The starting design was an antibody Fv set against a bacterial large polyvalent protein associated domain-containing protein, with its third heavy-chain loop at the centre of the interface.

Target: MLKLEIKMDEKKIAADQKYQVESIYQAVEQAFSRYGLNKAQQPDGTLCFTGNGNPKDYGAFGCIITSLREKVWFMEYVTKWVWYNSDDGENEEDFAVEDVLYHYTKRLSVA

Starting design: VH: QITLKESGPTLVKPTQTLTLTCTVSGFSLNNANIHWIRQPPGKALEWLGVIFFDGGTAYNAAFMSRLTITKDNSKNQVVLTMNNMDPVDTATYYCARSRFVTKAFVYWGQGTLVTVSS VL: DIQMTQSPSSLSASVGDRVTITCKASQDVDYDLAWYQQKPGKAPKLLIYDTSSRHTGVPDRFSGSGYGTDFTFTISSLQPEDIATYFCQQNRSLPWTFGQGTKLEIK

Backbone model:
Amino acid sequence: MLKLEIKMDEKKIAADQKYQVESIYQAVEQAFSRYGLNKAQQPDGTLCFTGNGNPKDYGAFGCIITSLREKVWFMEYVTKWVWYNSDDGENEEDFAVEDVLYHYTKRLSVA
Amino acid sequence: QITLKESGPTLVKPTQTLTLTCTVSGFSLNNANIHWIRQPPGKALEWLGVIFFDGGTAYNAAFMSRLTITKDNSKNQVVLTMNNMDPVDTATYYCARSRFVTKAFVYWGQGTLVTVSS
Amino acid sequence: DIQMTQSPSSLSASVGDRVTITCKASQDVDYDLAWYQQKPGKAPKLLIYDTSSRHTGVPDRFSGSGYGTDFTFTISSLQPEDIATYFCQQNRSLPWTFGQGTKLEIK
């Protein structure tokens, strides 16, 4: 199972008034829409994108991460950005959980 | 669960072609990038190249004229071919899997020593 | 190619000592720096990735720090099982390159 979690800082977006919260989430979702990945949203507002078992899914997630990394609006407001791959690791701590936000910024994703 | 294992000849004569096979288990090669890395006795590790999830490759320029990496996803195999072997190519050869985001090498094969001598 | 230079090449210390190893990159590698432990006859084992993140199961006596071109690896209280060779590695730019290693021995 391939999964990418994303959460945006809705309070900061609202306070800064550069963008609308709805527009930010629409832009995030649009980055995934052309790849046919499944979307779900957790009760805390975290967006979850999961693969469909398509051989192209791994590369799609790679392209999406690279694209979002280059977006100033995304990097300014993202608070959670976590990658999961069930094919990696032997337990939950080894289980391909890579904090993408921490990798690029040294800020830990918030739970 | 996740394993990589190198197999092939342990002794090769100068000018011969080396072929090593990395057999993987516990994951799909469609969801992995597999690297070949070698270590001459008592020396630093040298990165040789990578085959990506989609079959694309990248090689260290120092070796690219004589190095080929291929894979067969259905057989769970990655193959290193290195032409025109020389005694300086004597090393332990490893295959390793990098992580997707951080790119660190978490999973390594046990390594296979290849000696190049007459 | 980015050259990785470690100091010292070898080191002898007592159990309980603080051990520090440095790694210098010839070009900026940002935070894309890992540390490995290698025991004789074994493949390298990942200890630290992204400069300072411990890999799962790695004891908290192992730590890393740095940025750009200057990196430090520390064992806060040396244990007998820490006898090994330690390598830094950059994964910023291909070809990925490794330090020459630091051989750690117990007095």

All structures and binding outcomes were computed, not measured. Binder residues are marked HC (heavy chain) or LC (light chain) and numbered sequentially along each chain; unmarked residues belong to the target.

HC Phe100 and HC Val101 lay on a largely nonpolar surface around Trp83, with their backbones hydrogen-bonded to Glu98. HC Arg97 paired with Asp88, while the light chain met Tyr102, His103 and Lys106.

The first variant, HC F53H + LC S52D, replaced a phenylalanine resting on Tyr58 and Gly59 and a serine hydrogen-bonded to Tyr102. Where these swaps were made, predicted affinity climbed, and both were carried forward. HC His53 still touched Tyr58, while LC Asp52 kept the hydrogen bond and took over a Lys106 salt bridge from LC Asp50. A better-placed negative charge may have helped.

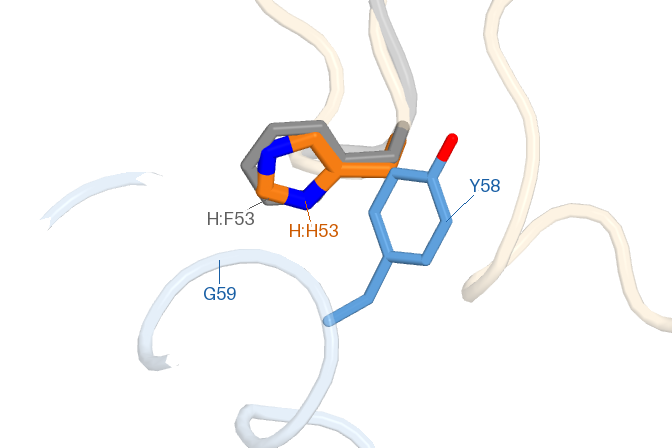
HC F53H is shown near Tyr58 and Gly59, with the old side chain gray, the new one orange and target residues blue. Each close-up shows one of several predicted models, with close polar atoms joined by dashes; a bond that most other predictions lack is treated as absent in the text.

HC H53M + HC F100Y changed that histidine and the phenylalanine nestled among Tyr58, Phe61, Gly62, Ile65 and Trp83. The model indicated impaired binding relative to the best design so far. HC Met53 stayed on Tyr58, but HC Tyr100 lost Ile65 and hydrogen-bonded to target backbone, and the binder shifted. The added hydroxyl perhaps suited this nonpolar pocket poorly.

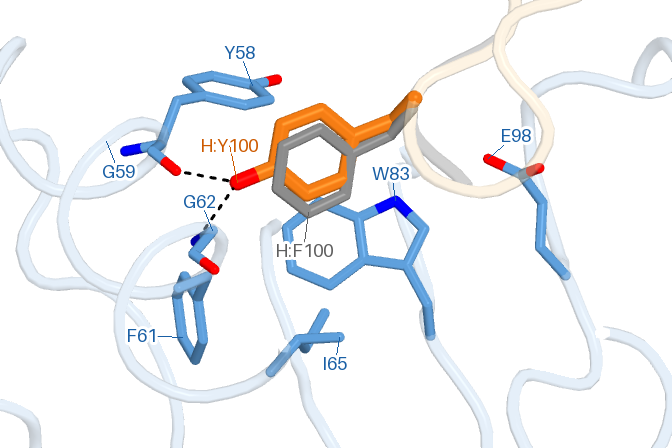
HC F100Y is shown among Tyr58, Phe61, Gly62 and Trp83.

HC N31Y + LC D52R replaced an asparagine that touched Tyr58 and hydrogen-bonded to Asp87, along with the aspartate paired with Lys106. The predicted outcome was no real change in binding, and neither swap was kept. HC Tyr31 reached Leu2, Asn54 and Pro55, whereas LC Arg52 made little contact. New packing may have offset the lost polar bonds.

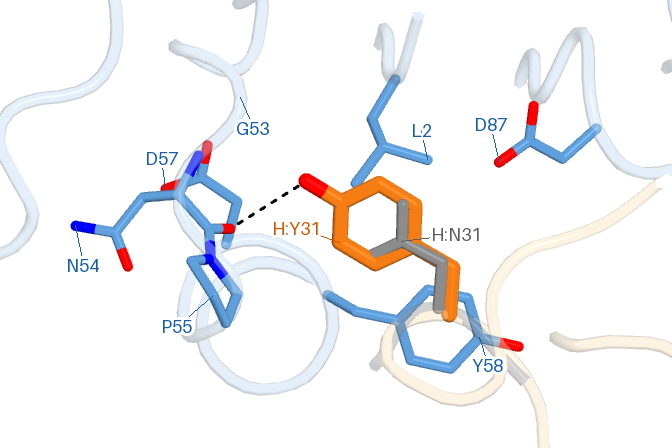
HC N31Y is shown near Leu2, Asn54, Pro55 and Tyr58.

HC F100Y + HC V101Y altered the pocket phenylalanine and the valine lying against Trp83, Glu98, Val100 and His103. With these swaps, modelled affinity fell sharply. HC Tyr100 lost Phe61 and Ile65, while HC Tyr101 reached Ile65. Two enlarged, more polar side chains probably fitted this surface awkwardly.

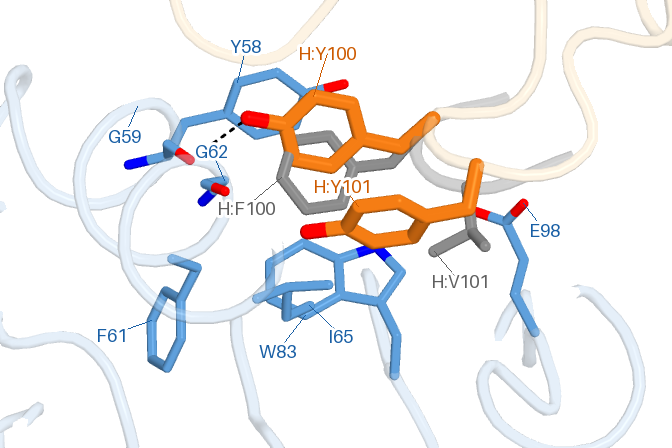
HC F100Y + HC V101Y is shown with Tyr58, Ile65, Trp83 and Glu98.

HC N31S + HC R99N shortened the asparagine bonded to Asp87 and an arginine resting on Glu98. The model reported greatly impaired binding. The binder moved, bringing HC Ser31 to Pro55 and Lys56 and taking HC His53 off Tyr58. HC Asn99 hydrogen-bonded to Asp88 and Glu98, apparently too little compensation.

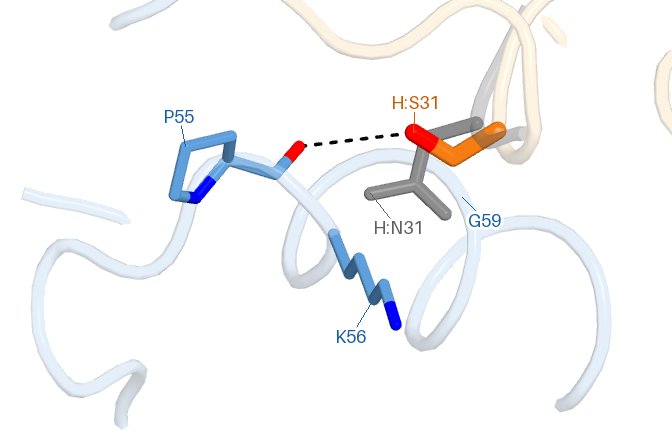
HC N31S is shown near Pro55, Lys56 and Gly59, with the old binder superimposed on the new pose.

HC R97K + HC R99D replaced the arginine holding Asp88 and the Asp87 backbone, and the one beside Glu98. The computed outcome was a loss of binding. HC Lys97 found no lasting partner. HC Asp99 gained hydrogen bonds but sat close to Glu98, where like charges probably repelled each other.

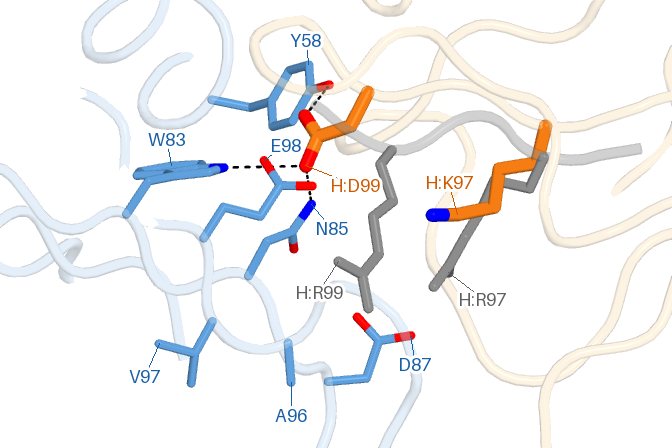
HC R97K + HC R99D is shown with Tyr58, Trp83, Asp87 and Glu98.

HC R97K + HC V101T changed the arginine paired with Asp88 and the valine on Trp83. Where both were swapped, predicted affinity declined. HC Lys97 kept the salt bridge but lost the Asp87 backbone bond, and HC Thr101 left Trp83. Either could have mattered: lysine lacks arginine's spread of hydrogen-bond donors, and threonine trades a valine methyl for a hydroxyl.

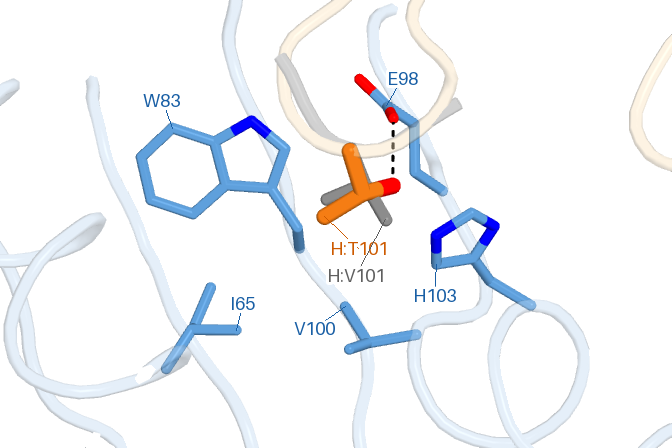
HC V101T is shown with Trp83, Glu98, Val100 and His103.

HC S28M + LC Y31L replaced a serine grazing Asp87 and a tyrosine lying against Lys106. Model output pointed to impaired binding. HC Met28 remained peripheral and LC Leu31 still touched Lys106, so the contacts did not explain the loss.

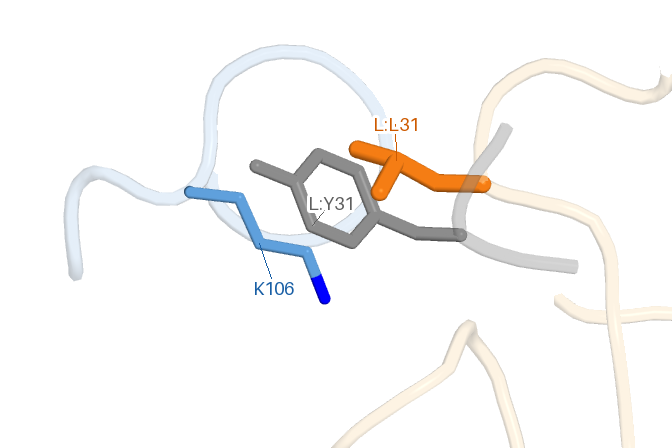
LC Y31L is shown beside Lys106.

HC R97K + HC F100V changed the arginine at Asp87 and Asp88 together with the pocket phenylalanine. The outcome was a predicted loss of binding. HC Lys97 again lacked the backbone bond, and HC Val100 reached only Tyr58 and Trp83. Valine was hydrophobic but probably too small to fill the pocket.

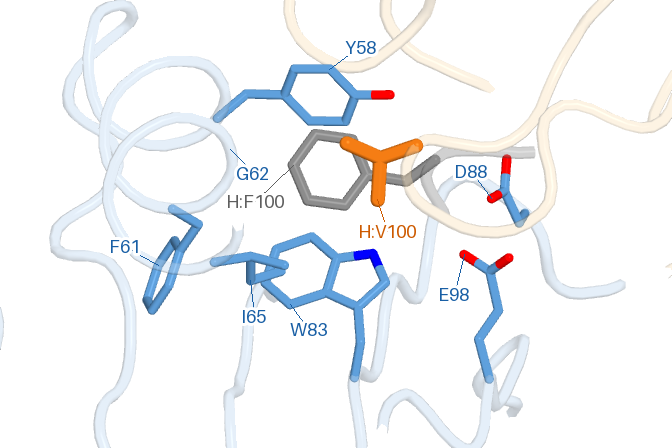
HC F100V is shown among Tyr58, Phe61, Ile65 and Trp83.

HC A32L + HC F100N replaced an alanine just brushing Tyr58 and the same phenylalanine. With this pair, computed affinity dropped steeply. HC Leu32 made no stable contact, and HC Asn100 hydrogen-bonded to Tyr58, Asn85 and Glu98 as the binder shifted and HC Arg97 lost its salt bridge. Polar bonds seemed a poor substitute for aromatic packing.

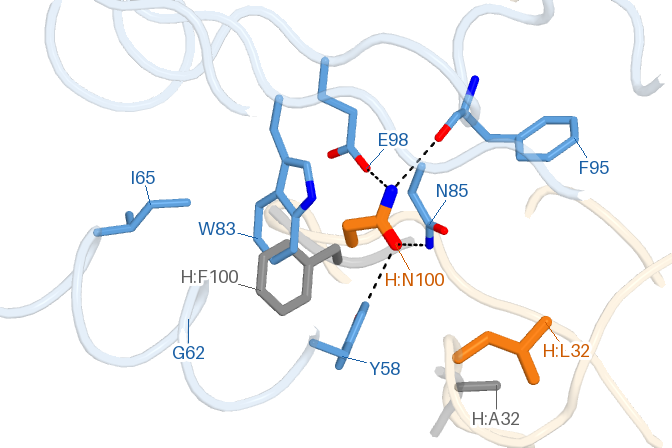
HC A32L + HC F100N is shown with Tyr58, Trp83, Asn85 and Glu98.

HC N31I + HC F100K changed the asparagine bonded to Asp87 and the ring in the pocket. The model returned impaired binding. HC Ile31 touched Asp87 without a hydrogen bond, and HC Lys100 lay along the target's aromatic rings but missed Gly62 and Ile65. Placing a charge there was probably costly.

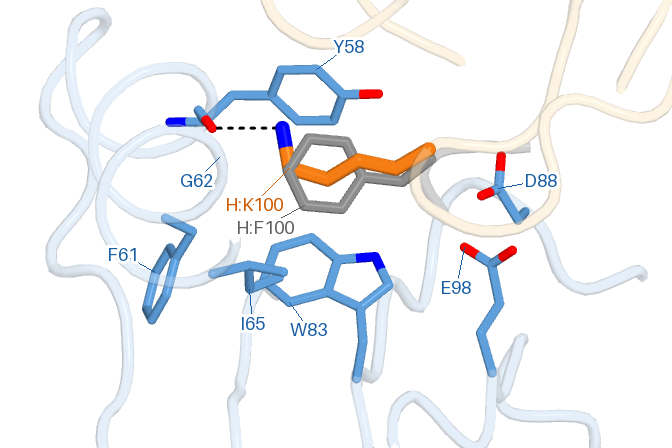
HC F100K is shown among Tyr58, Phe61 and Trp83.

HC N31H + LC S53L replaced that asparagine and a serine at the edge of Tyr102. The modelled outcome was essentially unchanged binding, so the best design so far stood. HC His31 kept the Asp87 bond and added Leu2, while LC Leu53 settled against Tyr102. Lost contact between HC Phe27 and Asp87 may have cancelled these additions.

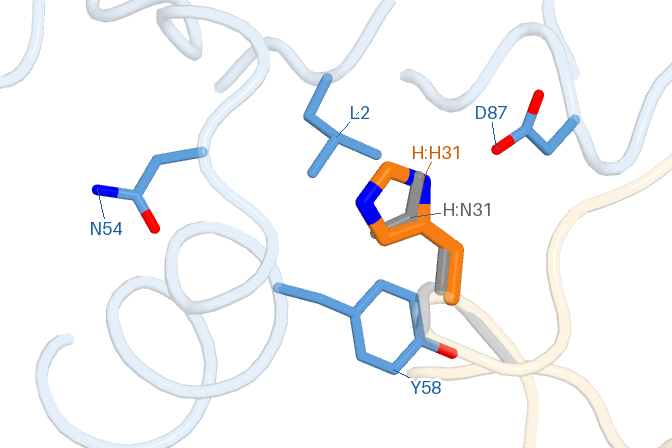
HC N31H is shown near Leu2, Tyr58 and Asp87.

HC F27R + HC F105L replaced one phenylalanine resting on Asp87 and another with no consistent target contact. Where these swaps were made, predicted affinity rose, and both were kept. HC Arg27 hydrogen-bonded to the backbones of Ser86, Gly89 and Asn91, plausibly a good match for this acidic stretch. HC Leu105 stayed off the target, although an indirect contribution remained possible.

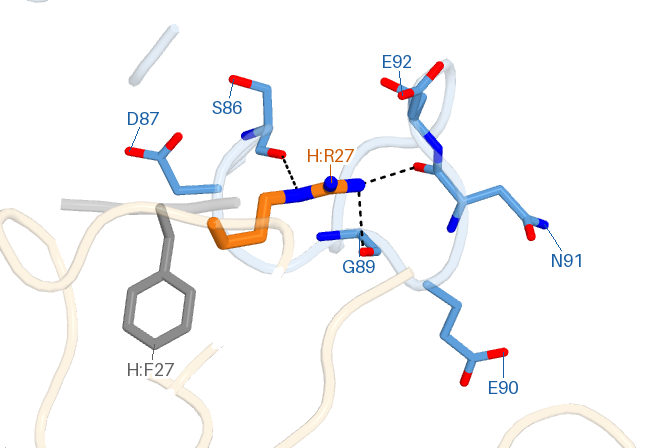
HC F27R is shown with Ser86, Asp87, Gly89 and Asn91.

HC R27K + HC N31I changed that backbone-binding arginine and the asparagine now touching Leu2, Tyr58 and Asp87. Model output indicated weaker binding. HC Lys27 traded the backbone bonds for a salt bridge to Asp87, and HC Ile31 lost its hydrogen bond. Positive charge alone apparently could not replace those directional interactions.

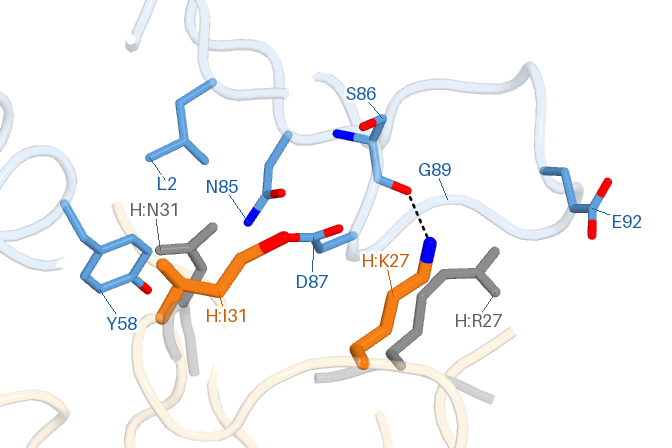
HC R27K + HC N31I is shown with Tyr58, Ser86, Asp87 and Gly89.

HC R99W + LC S53I replaced an arginine, by then paired with Asp88 and lying on Ala96 and Glu98, and the serine near Tyr102. The outcome was a predicted gain in binding, and both swaps were retained. HC Trp99 gave up the salt bridge but covered Asp88, Ala96 and Glu98, keeping a bond to the Asp88 backbone. LC Ile53 met Tyr102, and HC Asn33 gained a hydrogen bond to Tyr58. Broader packing at either swapped site may have been responsible.

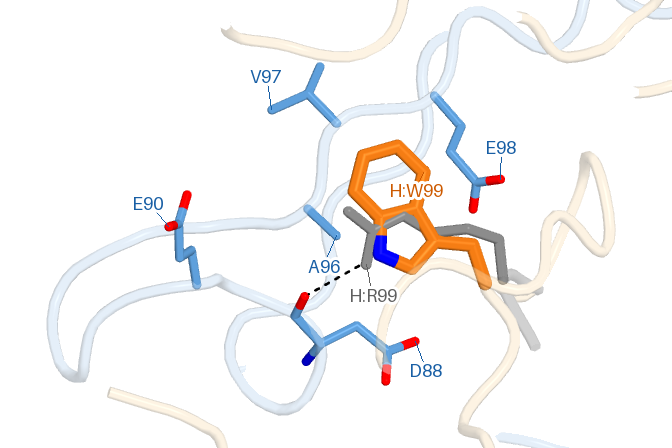
HC R99W is shown with Asp88, Ala96 and Glu98.

HC V101S + LC I53M changed the valine on Trp83 and Val100 and the isoleucine on Tyr102. With these swaps, predicted affinity plunged. LC Met53 still met Tyr102, but HC Ser101 no longer packed against Trp83, Val100 or His103. Losing that nonpolar contact was the likelier cause.

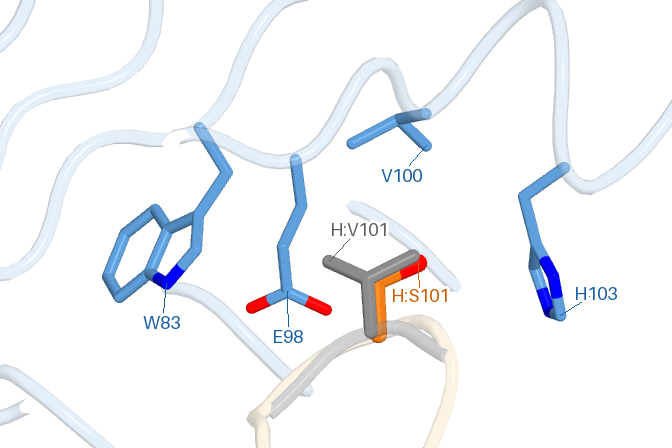
HC V101S is shown with Trp83, Glu98, Val100 and His103.

The best design overall combined HC F27R + HC F53H + HC R99W + HC F105L + LC S52D + LC S53I and was predicted to bind far better than the start.

Final design: VH: QITLKESGPTLVKPTQTLTLTCTVSGRSLNNANIHWIRQPPGKALEWLGVIFHDGGTAYNAAFMSRLTITKDNSKNQVVLTMNNMDPVDTATYYCARSWFVTKALVYWGQGTLVTVSS VL: DIQMTQSPSSLSASVGDRVTITCKASQDVDYDLAWYQQKPGKAPKLLIYDTDIRHTGVPDRFSGSGYGTDFTFTISSLQPEDIATYFCQQNRSLPWTFGQGTKLEIK

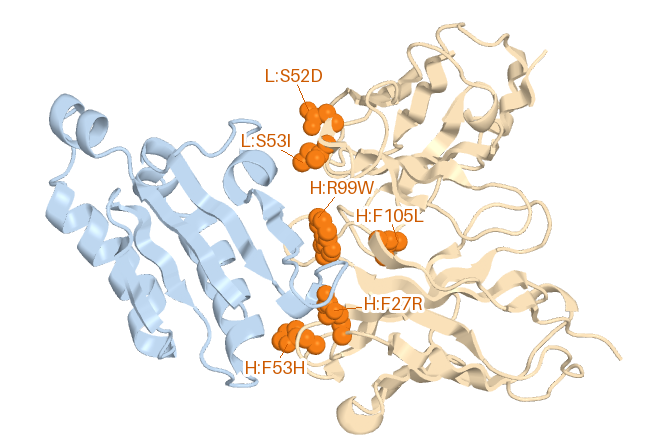
The whole complex is shown with the target pale blue, the binder pale orange and side chains that differ from the start as orange spheres.

Because swaps came in pairs, the preferences of single positions remained inferences. At the centre, the predictions favored nonpolar side chains of matching size: phenylalanine at HC 100 and valine at HC 101, lying on Trp83 with their backbones bonded to Glu98. Along the acidic stretch around Asp87, they favored arginines at HC 27 and HC 97 that could hydrogen-bond to target backbone, with a broad tryptophan at HC 99. At the rim, they favored aspartate at LC 52 facing Lys106 and isoleucine at LC 53 against Tyr102, while HC 31 appeared to accept asparagine, histidine or tyrosine.

The predictions argued against smaller, larger or more polar residues at HC 100 and HC 101, against lysine in place of either arginine, and against short polar or acidic side chains at HC 99 beside Glu98.